# Fitting a nanobody to a metallophosphoesterase

How does a binder grip a surface where acids, bases and greasy side chains lie close together? This site on a metallophosphoesterase from Nitrobacteraceae consists of loops and stretches of helix, and a nanobody must match both its shape and its mixed chemistry. All structures and binding outcomes here come from computation, with nothing measured.

Target sequence: MKIWPLSDLHMELTRGWDLPGAADRPPFDVMVVAGDVMPGFARGVRWLAERVVDRPVIMVAGNHEHYGRDLDREIEKAREAATGTNVTVLQNSTAIVNGVLFLGATYWTDFDLFGTPIASMSVAAEMLNDYRKIRVDNYSRRLRPQHTLLRHRESRAFVEETLRAAPATMKRVLVTHHPVHPVGGRSRPHGHDLAGDQLAPAYMSDCSELFELGLDAAVSGHTHVSLDEIVGKTRLISNSKGYGPWTAGERWENPHFDPLFTFDI

Starting nanobody: QVKLEESGGGLVQAGGSLRLSCAASGSRFLLDIMGWFRQAPGKEREFVADIRAIGLITYYADSVKGRFTIYRDNYKNTVYLQMNSLKPEDTAVYYCNAKDYADRRDYWGQGTQVTVSS

Residues are numbered sequentially along each chain, without an antibody numbering scheme. Each mutant is made from and compared with the incumbent, the best design so far.

## The CDR1 and CDR3 loops

What follows from leucine in place of Ile33, in the binder's CDR1?

Prediction: The mutant is predicted to bind better and becomes the incumbent. Ile33 only grazes the target's Glu253, and leucine makes no lasting contact, so any benefit is probably indirect. The binder's Arg28 gains a salt bridge to the target's Glu126. The binder's Arg52 moves away from the like charge of target Arg251 and trades a hydrogen bond to the backbone of target Glu253 for one to that of His224. Moving the side chain's branch point may let these neighbours settle differently.

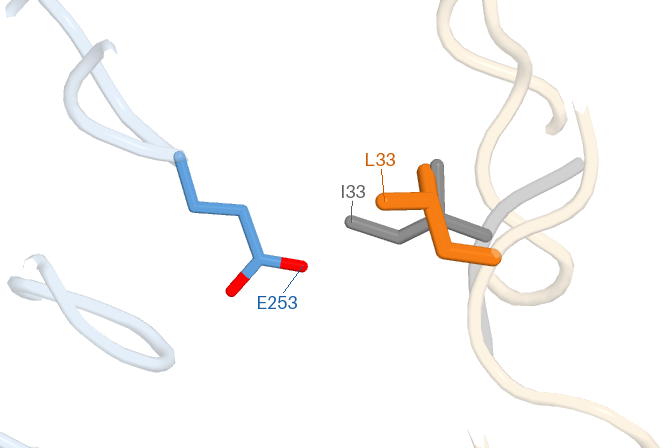
Leucine (orange) in place of binder Ile33 (gray), with the target's Glu253 (blue). Here and below, any dashes link polar atoms that lie close in one sampled model; the text counts only contacts that most of the models share.

How does glutamate in place of Arg28, also in CDR1, fare?

Prediction: Predicted affinity falls, and Arg28 stays. The salt bridge to the target's Glu126 disappears, leaving glutamate only glancing contact with that residue and Met127. Setting one acid near another is a likely cause.

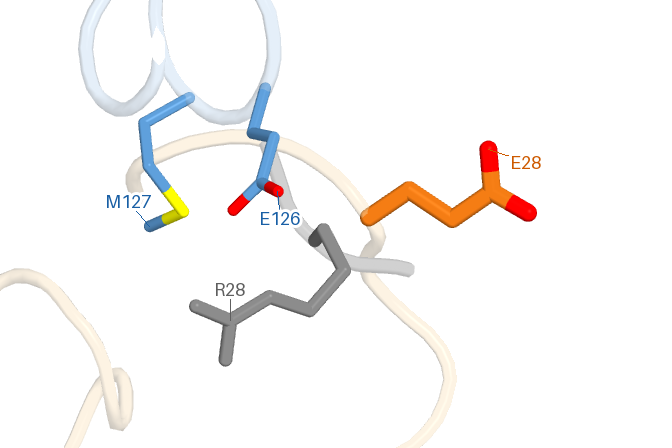
Glutamate in place of binder Arg28, with target Glu126 and Met127.

What about lysine in place of Arg104, in the binder's CDR3?

Prediction: Predicted binding is essentially unchanged, so the incumbent stands. Arginine rests against the target's Leu13, while lysine rests against both Leu13 and Trp246. Either offers a long hydrocarbon stem with a positive tip, which seems sufficient here.

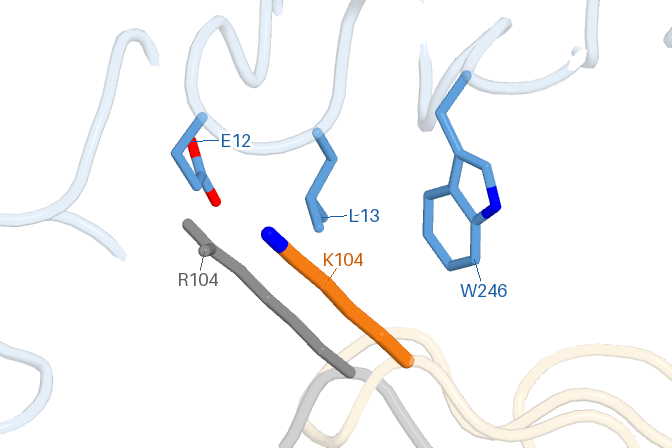
Lysine in place of binder Arg104, with target Glu12, Leu13 and Trp246.

## CDR2 and the edge of CDR1

What does threonine in place of Ile57, in the binder's CDR2, do?

Prediction: The edit is expected to help, and Thr57 joins Leu33 in the incumbent. Isoleucine packs against the target's Val225, whereas threonine merely brushes Val225 and Thr223. Elsewhere, binder Tyr59 gains contact with target Pro255, and binder Arg52 loses its hydrogen bond to the backbone of target His224. A smaller, more polar side chain may suit this spot, but the contacts do not clearly explain the gain.

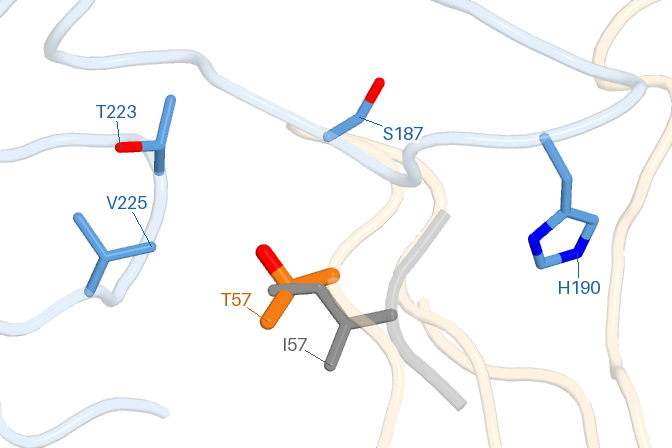
Threonine in place of binder Ile57, with target Ser187, His190, Thr223 and Val225.

How does the design respond to lysine in place of Arg52, in CDR2?

Prediction: This mutant is predicted to bind worse and is set aside. Arginine hydrogen-bonds to the target's His224 and forms a salt bridge with Glu253, packing against both. Lysine keeps the packing and bonds to the backbone of target Thr223 and His224, but the salt bridge is gone. Arginine's broad guanidinium group can probably serve several partners at once in a way that lysine's single amine cannot.

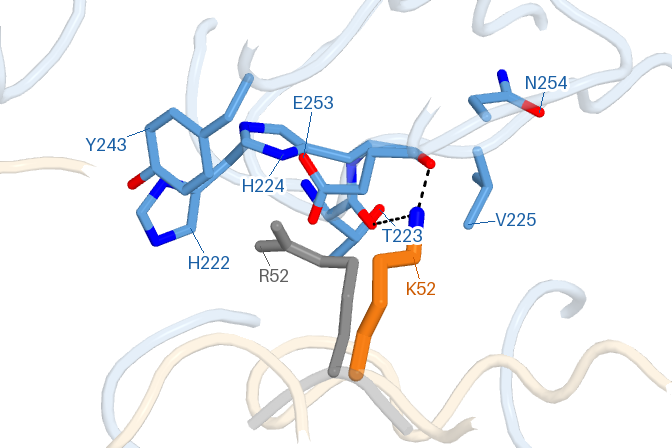
Lysine in place of binder Arg52, with target residues including Thr223, His224 and Glu253.

Back in CDR1, what comes of threonine in place of Arg28?

Prediction: The edit is expected neither to help nor to hurt, and Arg28 is retained. In this incumbent, arginine makes only faint contact with the target's Glu126 and Met127, as does threonine. Since a neutral residue is tolerated, the earlier glutamate probably suffers more from its negative charge than from the missing arginine.

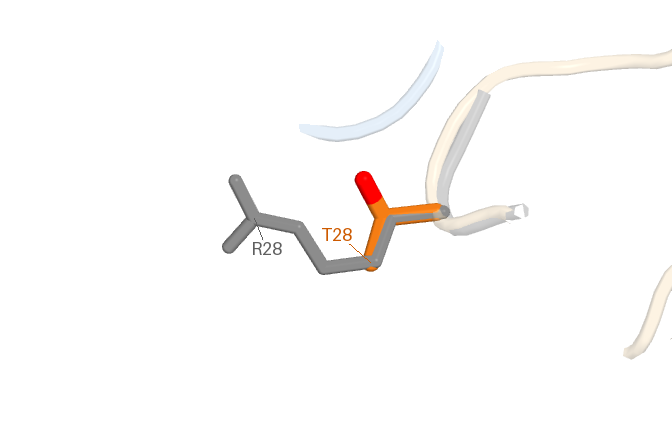
Threonine in place of binder Arg28, with no target residue near enough to be drawn.

What is the effect of glycine in place of Leu56, in CDR2?

Prediction: Predicted affinity holds about level, and the incumbent remains. Leucine lies against the target's Asp197, while glycine only skims His192. A backbone hydrogen bond from binder Gly55 to target Tyr203 also goes. Removing the whole side chain at no clear cost suggests that it contributes little.

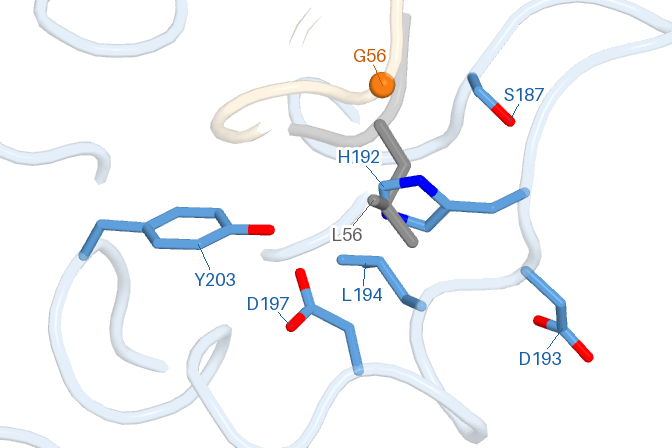
Glycine in place of binder Leu56, with target residues including His192, Asp197 and Tyr203.

And tyrosine in place of Asp50, at the start of CDR2?

Prediction: The edit is predicted to impair binding, so Asp50 is kept. Aspartate forms a salt bridge with the target's Arg251, whereas tyrosine finds no steady partner. Binder Arg52 and Thr57 gain hydrogen bonds to the target's backbone, and binder Tyr101 meets target Trp246, but these apparently cannot make up for the lost charge pair.

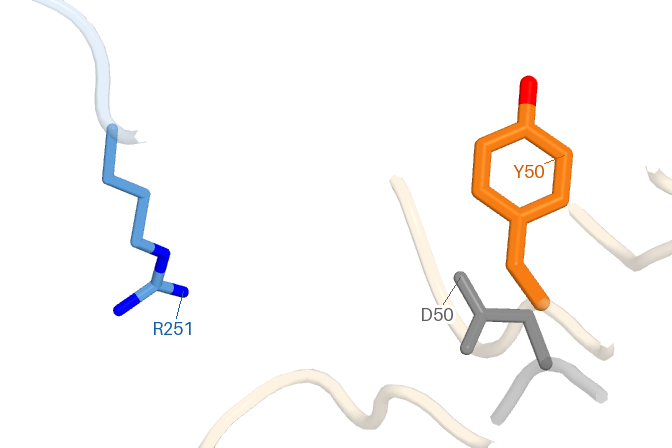
Tyrosine in place of binder Asp50, with target Arg251.

## CDR1 and the tip of CDR2

What happens with leucine in place of Phe29, in the binder's CDR1?

Prediction: Predicted binding is stronger, and the incumbent now carries Leu29, Leu33 and Thr57. Phenylalanine packs against the target's Arg132, and leucine against both Arg132 and Asn129. Nearby, binder Arg28 gains contact with target Met127 and binder Leu30 with target Leu128, while binder Arg52 adds a hydrogen bond to the backbone of target Thr223. A smaller aliphatic side chain may let CDR1 sit more snugly than the rigid ring allows.

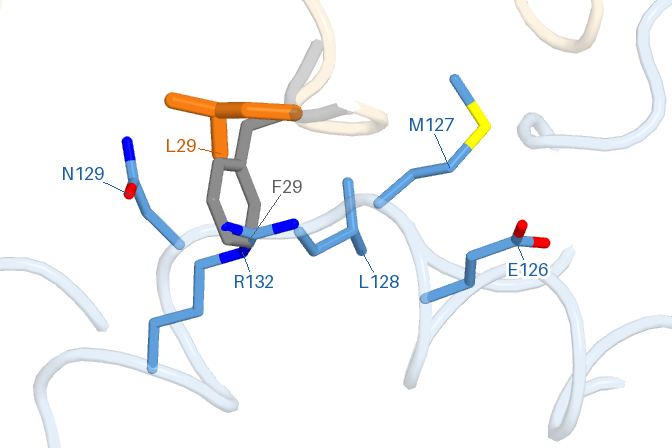
Leucine in place of binder Phe29, with target residues including Met127, Asn129 and Arg132.

Where does serine in place of Asp32, further along CDR1, lead?

Prediction: The edit is expected to hurt and is not carried forward. Aspartate packs against the target's Tyr243, which serine hardly reaches. Binder Arg52 also loses its hydrogen bonds to target Thr223 and His224 and ends up near the positive Arg251, although it gains a bond to the backbone of Glu253. Asp32 may therefore help to position Arg52 as well as making its own contact.

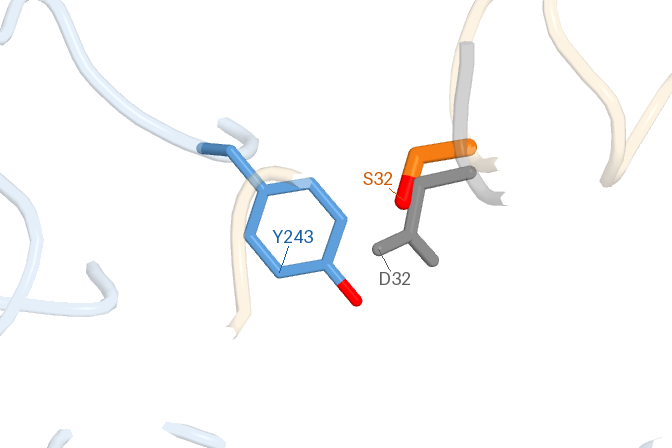
Serine in place of binder Asp32, with target Tyr243.

What does tyrosine in place of Leu56, in CDR2, bring?

Prediction: There is no clear change in predicted affinity, and Leu56 stays. Leucine now touches the target's His192 and Asp197. Tyrosine keeps both, adds Arg188 and Pro189, and hydrogen-bonds to Asp197. However, binder Arg52, Ile54 and Asn74 each lose a contact, which may offset those gains. With glycine also tolerated, this position seems largely indifferent to size.

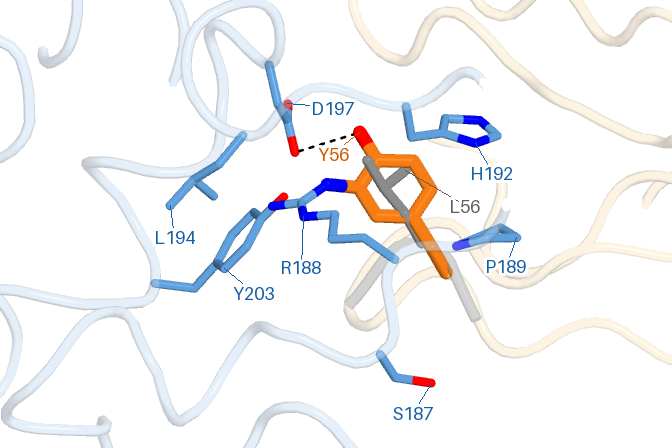
Tyrosine in place of binder Leu56, with target residues including Arg188, Pro189, His192 and Asp197.

How does isoleucine in place of Leu29, in CDR1, compare?

Prediction: The mutant is predicted to bind about as well, and the incumbent keeps its place. Isoleucine retains leucine's contact with the target's Arg132 but loses Asn129. In CDR3, binder Asp100 gains a hydrogen bond to that asparagine, and binder Asp103 forms a salt bridge with target Arg132. The advantage over phenylalanine thus seems to lie in a compact aliphatic shape more than in touching Asn129.

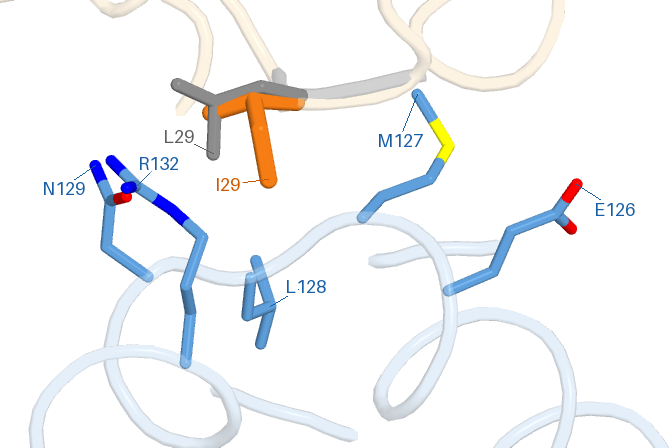
Isoleucine in place of binder Leu29, with target residues including Asn129 and Arg132.

## CDR2 beside the target's histidines

What results from serine in place of Gly55, in the binder's CDR2?

Prediction: Predicted binding is much the same, so Gly55 remains. Glycine lightly touches the target's Thr223 and the loop from Gly185 to Arg188. Serine packs against target His224 and hydrogen-bonds to Glu253, but binder Arg52 loses its hold on target Thr223 and His224. The two side chains may be competing for the same partners.

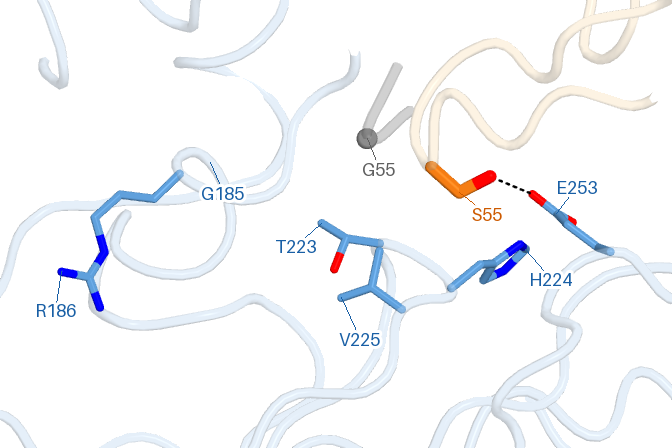
Serine in place of binder Gly55, with target residues including Thr223, His224 and Glu253.

What about methionine in place of Thr58, also in CDR2?

Prediction: Predicted affinity neither rises nor falls appreciably, and the edit is dropped. Threonine has no persistent target contact, while the longer methionine reaches the target's His192. Binder Asp100 and Tyr101 gain contacts, but binder Arg52 and Thr69 each lose one. Extra reach toward this loop appears to bring no net benefit.

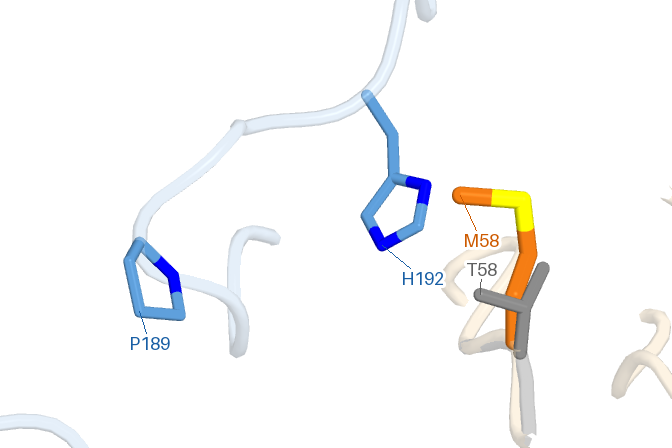
Methionine in place of binder Thr58, with target Pro189 and His192.

## The whole interface

The best design has leucine in place of Phe29, leucine in place of Ile33 and threonine in place of Ile57. It is predicted to bind far better than the starting nanobody, and its interface is modelled with confidence.

Final nanobody: QVKLEESGGGLVQAGGSLRLSCAASGSRLLLDLMGWFRQAPGKEREFVADIRAIGLTTYYADSVKGRFTIYRDNYKNTVYLQMNSLKPEDTAVYYCNAKDYADRRDYWGQGTQVTVSS

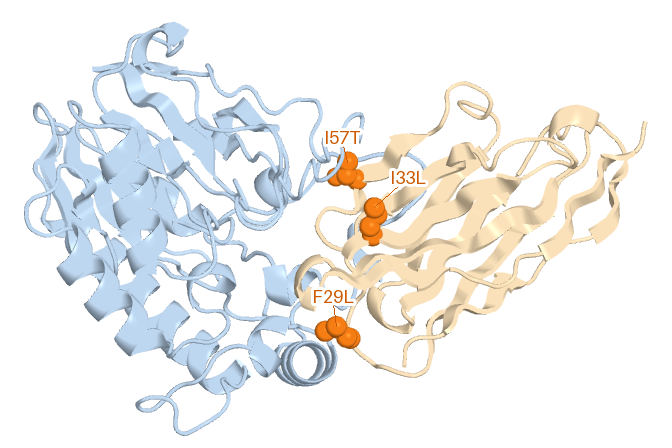
The final complex, with the target pale blue, the binder pale orange and the side chains that differ from the start as orange spheres.

What does this target want from a binder? The predictions favor Asp50 opposite the target's Arg251, Arg52 engaging its His224 and Glu253, and Asp32 against its Tyr243. They also favor leucine or isoleucine at binder position 29 beside the target's Arg132, leucine at 33 and the small, polar threonine at 57. Binder Leu30 on target Met127, Ile54 on target Tyr203 and framework contacts around target His190 to Leu199 extend the modelled interface, though no edit tests them.

Binder positions 55, 56 and 58 accept the alternatives tried, and 104 takes either arginine or lysine. The predictions argue against an acid at binder position 28 near the target's Glu126, and against lysine at 52, tyrosine at 50 or serine at 32.